# Fitting a minibinder to a STAS/SEC14 domain protein from Hymenobacter

This site asks a binder to cover a hydrophobic patch while also accommodating the charged side chains around it. The target, a STAS/SEC14 domain-containing protein from Hymenobacter, presents leucines, alanines and a valine on a helix and neighbouring strands, bordered by glutamates and arginines. The structures and binding changes described here all come from computation, and none has been observed experimentally.

Target sequence: MLVANLDYLLLTHRPDLGQLVLRWTRPATSAEHRAGYALALELAEREKVTRWLIDLRSRGLAEPADFRWLMHNFRASLAAALPGTRPRLAYLVAPYHAELLNERLADEMATDALDTVAVRAFTEEQAAQAWLQAR

Starting binder, a 65-residue minibinder: MSFDEIVREYPGSPDFEDPLVDFLLSFFAALAGSDEKPSEASPAARAEARRFAERIKRILDEPFQ

Predicted structure:
């Protein structure tokens, strides 16, 4: 169920899976990056969605500053919006981006004591879905 | 007016929250399968949408470290 169609982001809600799907359709500016996640957060709080599939295959990896904002500021906002849950963010990336994204995730998770929003990278959609739906 | 147009055209405007509140009212109505217009929203629904609009504005204005 498509709920928003921005120039750079398709936002789909899957209530049957308790899932929000962010399909980024092109490279986005820093402002567009924040705007897309800000709108998605409001939907996630209203609908109590804890499972996020974030498809970066057409956008590519965010600039380092935007990635740090997501890992620090946005994750804190999401944890505060859905207290007592442990939301999961599954990044879906092209294989040639996976190593760099995993390095960035390891760096940011090592310095972040807040372990209330889990983030993992995948190159296969089925594996991302299995992780999002696991207990 | 689309979400992109609102956030691109009105950052820092004193009226920024008003267009965003109307957008959110329409967005949440569509999620519920309703075609209710923002002008038809109850005061309670508008107050809720205003709370969400304030969070979006904070996110967009947040300084990066």
């Amino acid at each position: 169920m498509l709920v928003a169609n921005l120039d750079y982001l398709l936002l789909t809600h899957r209530p049957d899976l308790g899932q929000l799907v962010l399909r980024w359709t092109r490279p986005a500016t820093s402002a567009e990056h924040r705007a897309g996640y800000a709108l998605a957060l409001e939907l996630a709080e209203r609908e109590k969605v804890t499972r996020w599939l974030i498809d970066l295959r057409s956008r590519g990896l965010a600039e380092p500053a935007d990635f740090r904002w997501l890992m620090h500021n946005f994750r804190a906002s999401l944890a505060a919006a859905l207290p007592g849950t442990r939301p999961r963010l599954a990044y879906l990336v092209a294989p040639y981006h996976a190593e760099l994204l995993n390095e960035r995730l390891a760096d940011e998770m090592a310095t972040d004591a807040l372990d209330t929003v889990a983030v993992r990278a995948f190159t296969e959609e089925q594996a991302a879905q299995a992780w999002l739906q696991a207990r | 007016m689309s979400f992109d147009e609102i956030v691109r055209e009105y950052p820092g405007s004193p009226d920024f929250e008003d267009p965003l509140v109307d957008f959110l009212l329409s967005f949440f109505a569509a999620l519920a399968g309703s075609d209710e217009k923002p002008s038809e929203a109850s005061p309670a629904a508008r107050a809720e949408a205003r709370r969400f609009a304030e969070r979006i504005k904070r996110i967009l204005d947040e300084p990066f470290q």

At the outset, the binder's first two helices lay Phe3, Phe23, Phe27 and Leu31 over the patch formed by target Val3, Leu6, Leu39 and Leu43. Its third helix runs alongside the target helix bearing Arg34, Ala38, Glu42 and Glu45. Each design mutates the best sequence so far, the parent sequence, and is compared with it.

## Design 1: F52K

Introduced into this binder, F52K is a large improvement for predicted binding. Phe52, on the third helix, rests an uncharged ring against target Glu42 and Glu45. Lysine forms salt bridges with both and a hydrogen bond to the Glu42 backbone, so giving these carboxylates a positive partner probably explains the gain. Elsewhere, binder Phe28 and Leu31 pick up contacts, while Phe23 loses target Leu39. The mutation is carried forward.

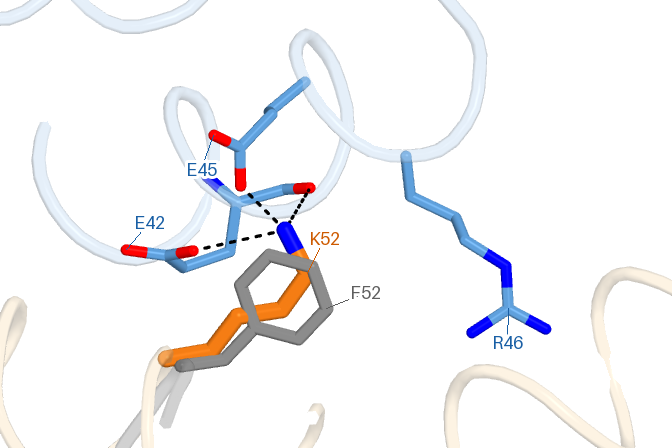
F52K beside target Glu42, Glu45 and Arg46, with the old side chain gray, the new one orange and target residues blue. Here and below, any dashes link polar atoms that lie close in one sampled model; the discussion ignores those that don't recur across predictions.

## Design 2: R55M

Swapped into the parent sequence, R55M severely impairs modelled binding. Arg55, one turn along from Lys52, lies against target Leu41 and pairs with the same two glutamates. Methionine holds no steady contact, and Lys52 loses its backbone hydrogen bond too. Length and hydrophobicity are apparently no substitute for the charge, and Arg55 stays.

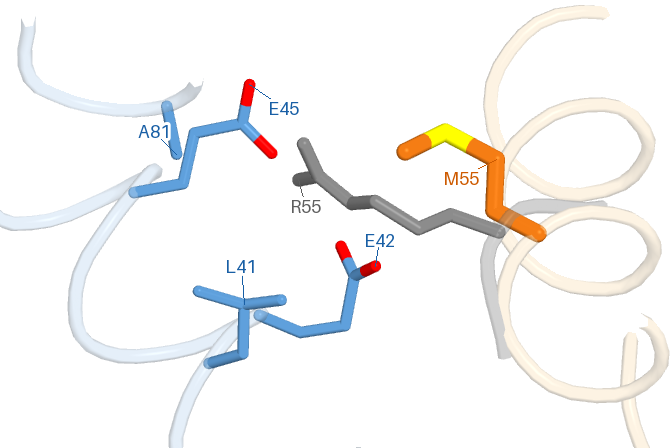
R55M with target Leu41, Glu42, Glu45 and Ala81.

## Design 3: P11R and E54R

P11R with E54R is worth a look, because the pair improves predicted binding. Binder loop residue 11 goes from no steady contact to grazing target Ala31, while residue 54, on the third helix, has none before or after. Binder Phe23 regains target Leu39. These small differences hardly explain the gain; added positive charge may help near the glutamates, but neither mutation can be credited alone. Both are kept.

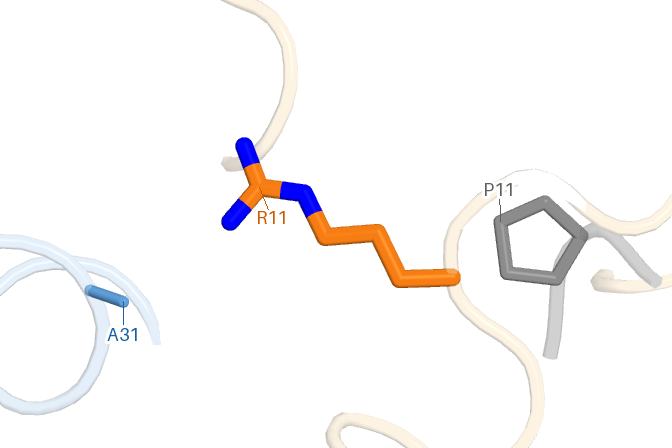
P11R near target Ala31, with the old binder laid onto the new pose.

## Design 4: F28D and E62L

The F28D and E62L variant's computed grip on the target is looser than before. On the second helix, Phe28 lies against target Glu42 and Arg46; aspartate instead makes a salt bridge and a backbone hydrogen bond with Arg46. In the binder's tail, Leu62 keeps the backbone hydrogen bond to target Arg34 and touches Asn73, but loses Glu62's hydrogen bond to Trp69.

Binder Lys52 also loses both salt bridges and its backbone hydrogen bond. The new ion pair may come at the expense of more valuable ones, though the two mutations cannot be separated. Neither is kept.

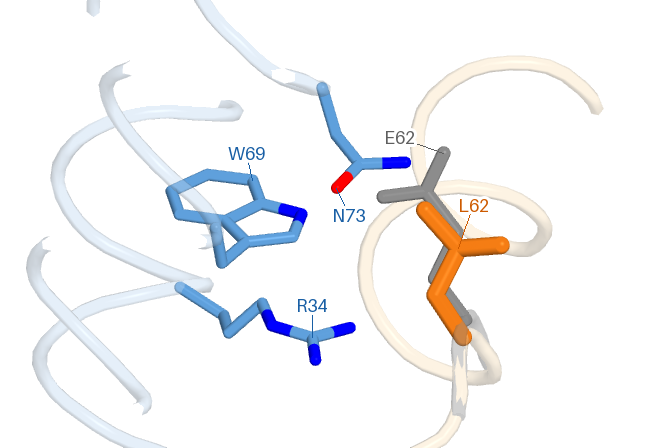
E62L with target Arg34, Trp69 and Asn73.

## Design 5: E36R

The binder bearing E36R is predicted to perform like the parent sequence. Neither side chain at this loop position makes steady contact with the target, so positive charge evidently does not help everywhere. Glu36 stays.

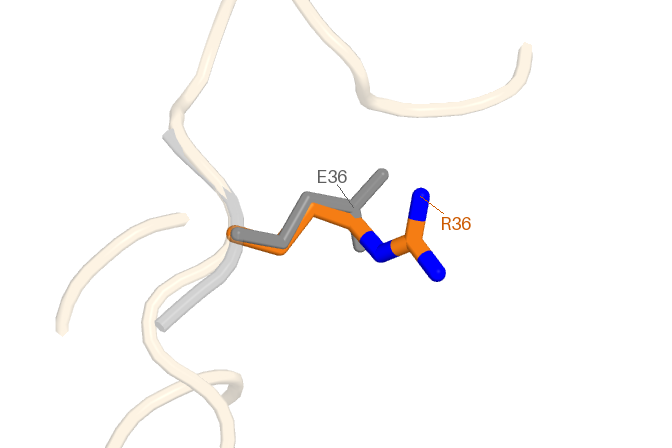
E36R, with no target residue close enough to be drawn.

## Design 6: K52F

Introduced into this binder, the reversion K52F is a setback for predicted binding. The ring still touches target Glu42 and Glu45, but the salt bridges and backbone hydrogen bond vanish, and binder Phe28 loses Glu42. This supports the inference that these glutamates want a countercharge. Lys52 remains.

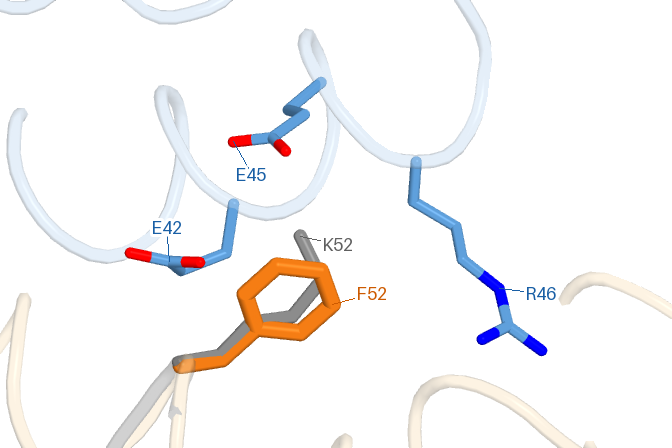
K52F beside target Glu42, Glu45 and Arg46.

## Design 7: F27V

Swapped into the parent sequence, F27V does not appreciably alter modelled binding. Phe27, on the second helix, covers target Val3, Leu39 and Leu43, whereas valine only brushes Val3 and Leu43. Other contacts shift, with binder Leu31 trading target Leu43 for His13 and binder Arg55 and Ile59 each gaining a contact. That rearrangement may offset the missing ring. Phe27 is retained.

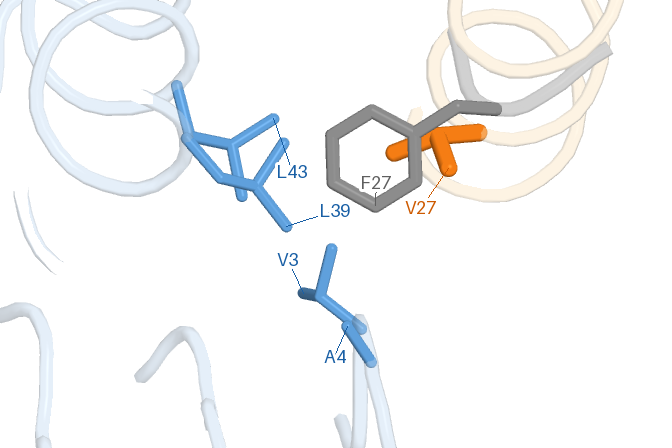
F27V facing target Val3, Ala4, Leu39 and Leu43.

## Design 8: P19K

P19K deserves a look, because it improves predicted binding. Neither proline nor lysine at this second-helix position touches the target steadily, and the only interface change is a lost hydrogen bond from binder Asp4 to target Tyr8. The contacts therefore do not explain the result, and an effect on the helix or on overall charge is conjecture. Lys19 joins the parent sequence.

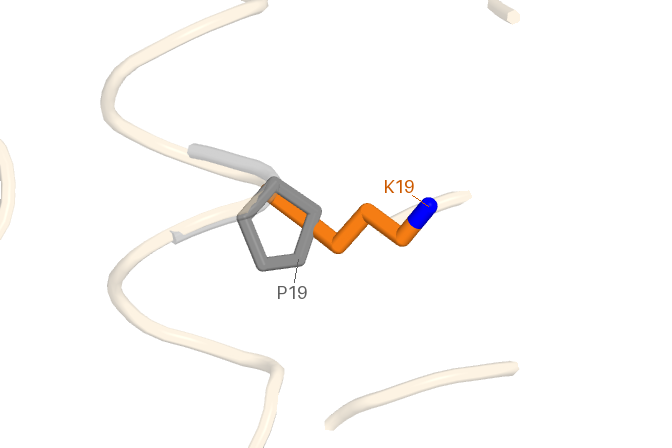
P19K, with no target residue near enough to be shown.

## Design 9: D4Y

The D4Y variant's expected grip is no tighter or looser than before. Asp4, on the first helix, touches target Leu6 and Tyr8 and hydrogen-bonds to the backbone of Asp7, but sits close to that residue's negative charge. Tyrosine lies against all three, shedding both the repulsion and the hydrogen bond. The effects may cancel, and Asp4 stays.

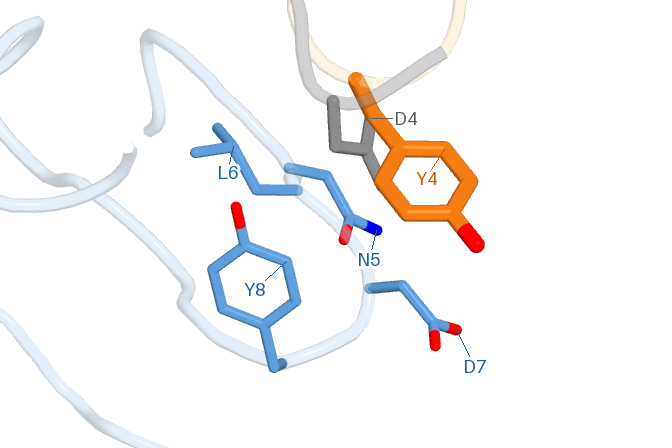
D4Y with target Asn5, Leu6, Asp7 and Tyr8.

## Design 10: K52R

The binder bearing K52R matches the parent sequence in predicted binding. Arginine reproduces lysine's salt bridges to target Glu42 and Glu45 and its backbone hydrogen bond, although it comes close to the like-charged Arg46. The position seems to need a long, positive side chain, and either will serve. Lysine is retained.

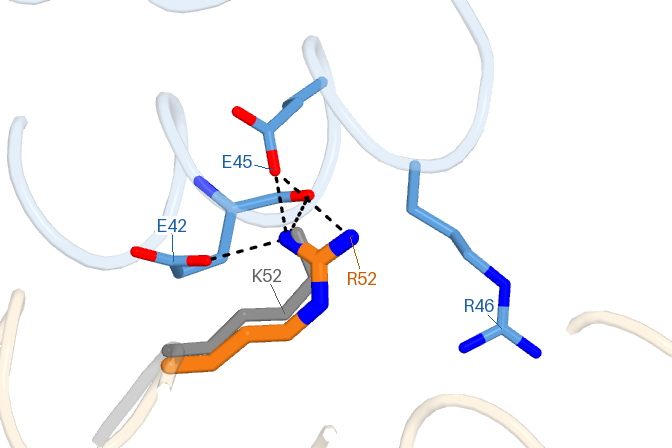
K52R beside target Glu42, Glu45 and Arg46.

## Design 11: E48D

Introduced here, E48D is a neutral change for computed binding. Glu48, on the third helix, pairs with target Arg46 in the starting design but has no steady contact in the parent sequence. The shorter aspartate only skims Arg46, so little seems to be at stake, even though binder Lys52 loses its backbone hydrogen bond. Glu48 stays.

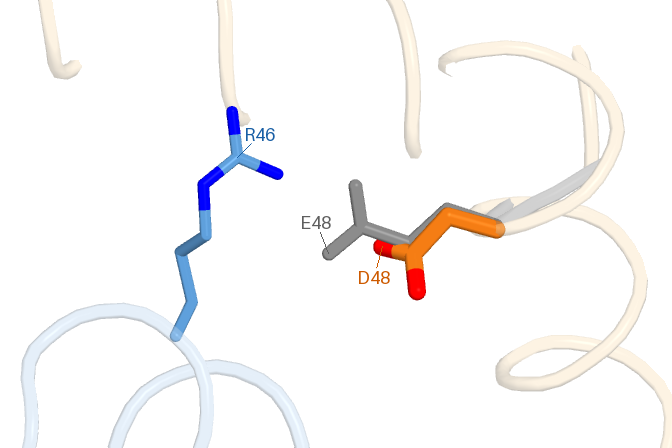
E48D near target Arg46.

## Design 12: K52F

Swapped into the parent sequence that now carries Lys19, K52F again impairs predicted binding. As in design 6, the ring sits against target Glu42 and Glu45 without salt bridges or the backbone hydrogen bond. The preference for charge appears to hold in this background too, and Lys52 is kept.

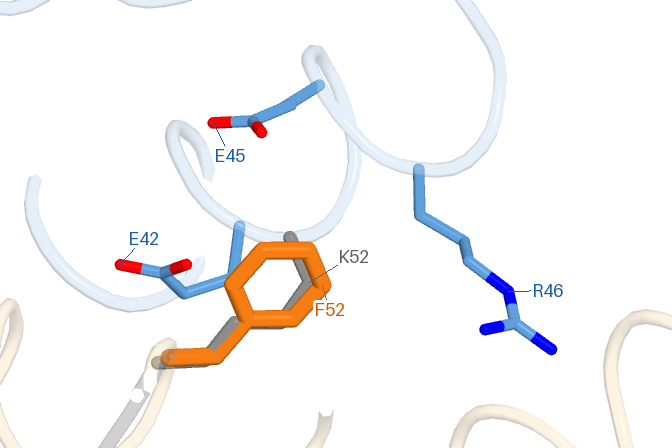
The K52F reversion with target Glu42, Glu45 and Arg46.

## Design 13: Q65E

Q65E is instructive, because it doesn't move modelled binding. The binder's last residue, Gln65, makes only glancing contact with target Ala65 and Arg68. Glutamate settles against the alanine and forms a salt bridge with the arginine. An ion pair at a presumably mobile, exposed chain end may be worth little, and the mutation is dropped.

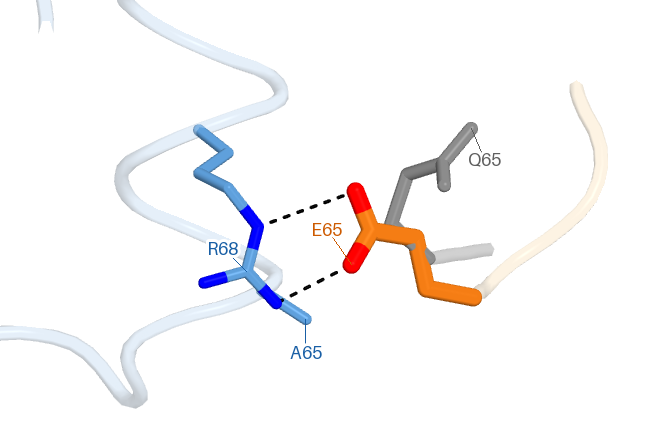
Binder mutation Q65E with target Ala65 and Arg68.

## Design 14: L31I

The L31I variant's predicted hold on the target is about the same as before. Leu31, on the second helix, touches target Val3 and Leu43, while the beta-branched isoleucine keeps only Val3. Binder Phe28 picks up Leu43, perhaps making up the difference. Leu31 remains.

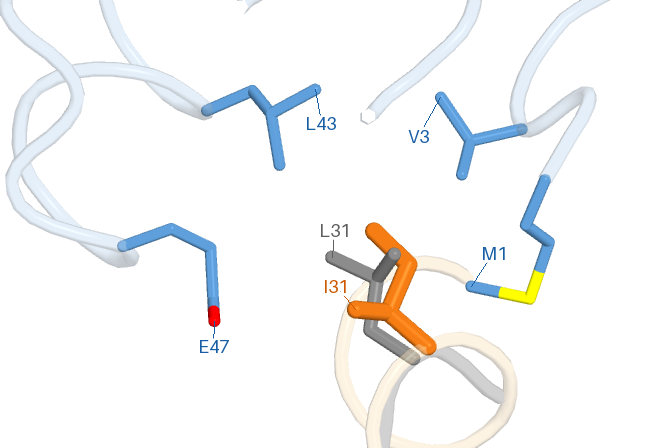
L31I with target Met1, Val3, Leu43 and Glu47.

## Design 15: F64L

The binder bearing F64L is expected to bind much like the parent sequence. In the tail, Phe64 rests against target Ser30 and Arg34, whereas leucine contacts target Ala65 instead. This edge of the interface seems to accept either hydrophobic side chain. Phe64 stays.

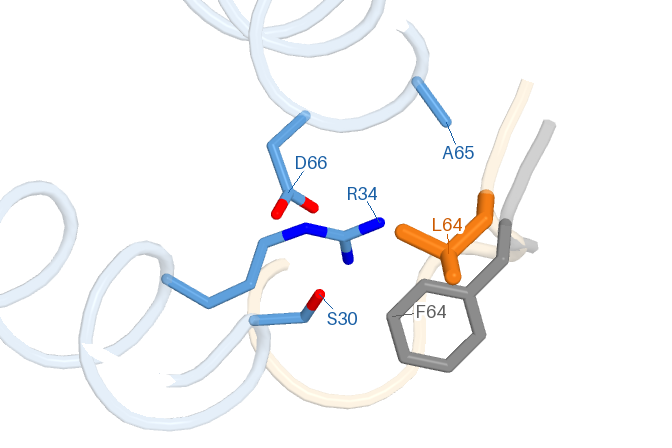
F64L with target Ser30, Arg34, Ala65 and Asp66.

## Design 16: F3Y

Introduced into this binder, F3Y is neutral for predicted binding. The first-helix ring keeps its contacts with target Leu6, Ala35 and Leu39, and the new hydroxyl can account for an added hydrogen bond to the Ala35 backbone. That bond may merely repay the cost of removing water from the hydroxyl. Phe3 is retained.

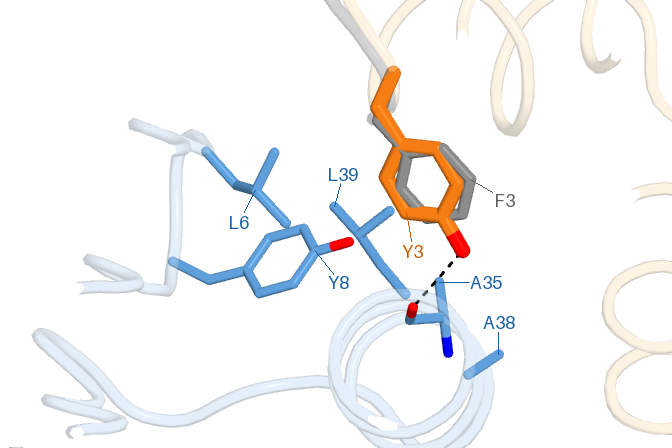
F3Y among target Leu6, Tyr8, Ala35, Ala38 and Leu39.

## Design 17: R8K

Swapped into the parent sequence, R8K leaves computed binding essentially unchanged. Arg8, on the first helix, just reaches target Asp7, and lysine makes no steady contact. The charge is preserved and the lost contact is marginal, which fits the result. Arg8 stays.

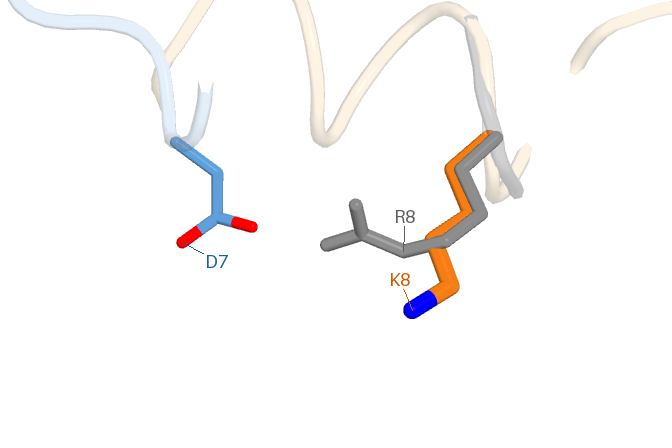
R8K near target Asp7.

## The final binder

The best sequence is design 8, which carries P11R, P19K, F52K and E54R. It is predicted to bind far better than the starting design, with a confidently modelled interface.

Final sequence: MSFDEIVREYRGSPDFEDKLVDFLLSFFAALAGSDEKPSEASPAARAEARRKARRIKRILDEPFQ

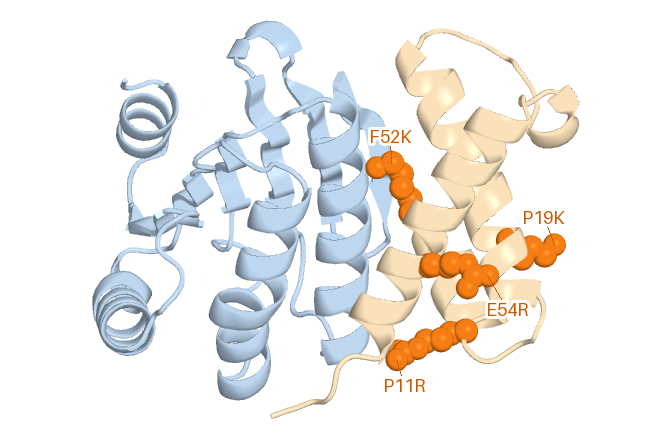
The whole final complex, with the target pale blue, the binder pale orange and the side chains that differ from the start as orange spheres.

## What this target wants

Above all, the predictions favor long, positive side chains facing target Glu42 and Glu45: lysine or arginine at binder position 52, and arginine at 55. The hydrophobic replacements tried at these positions both weaken predicted binding.

Binder Phe3, Phe23, Phe27 and Leu31 cover the hydrophobic patch, where the models tolerate tyrosine at 3, valine at 27 or isoleucine at 31 without gain. Binder Ile56, Ile59 and Leu60, never varied, provide nonpolar contact along the target helix from Arg34 to Glu42. The binder's backbone at 59, 62 and 63 hydrogen-bonds to target Arg34. Binder Phe28 and Glu62 are best left alone, since replacing them together costs predicted affinity.

The predictions also favor Lys19 and the Arg11 and Arg54 pair, for reasons the contacts leave open. They give no reward for an extra salt bridge at the chain end or an extra hydrogen bond at position 3, and they argue against any change that costs the salt bridges to target Glu42 and Glu45.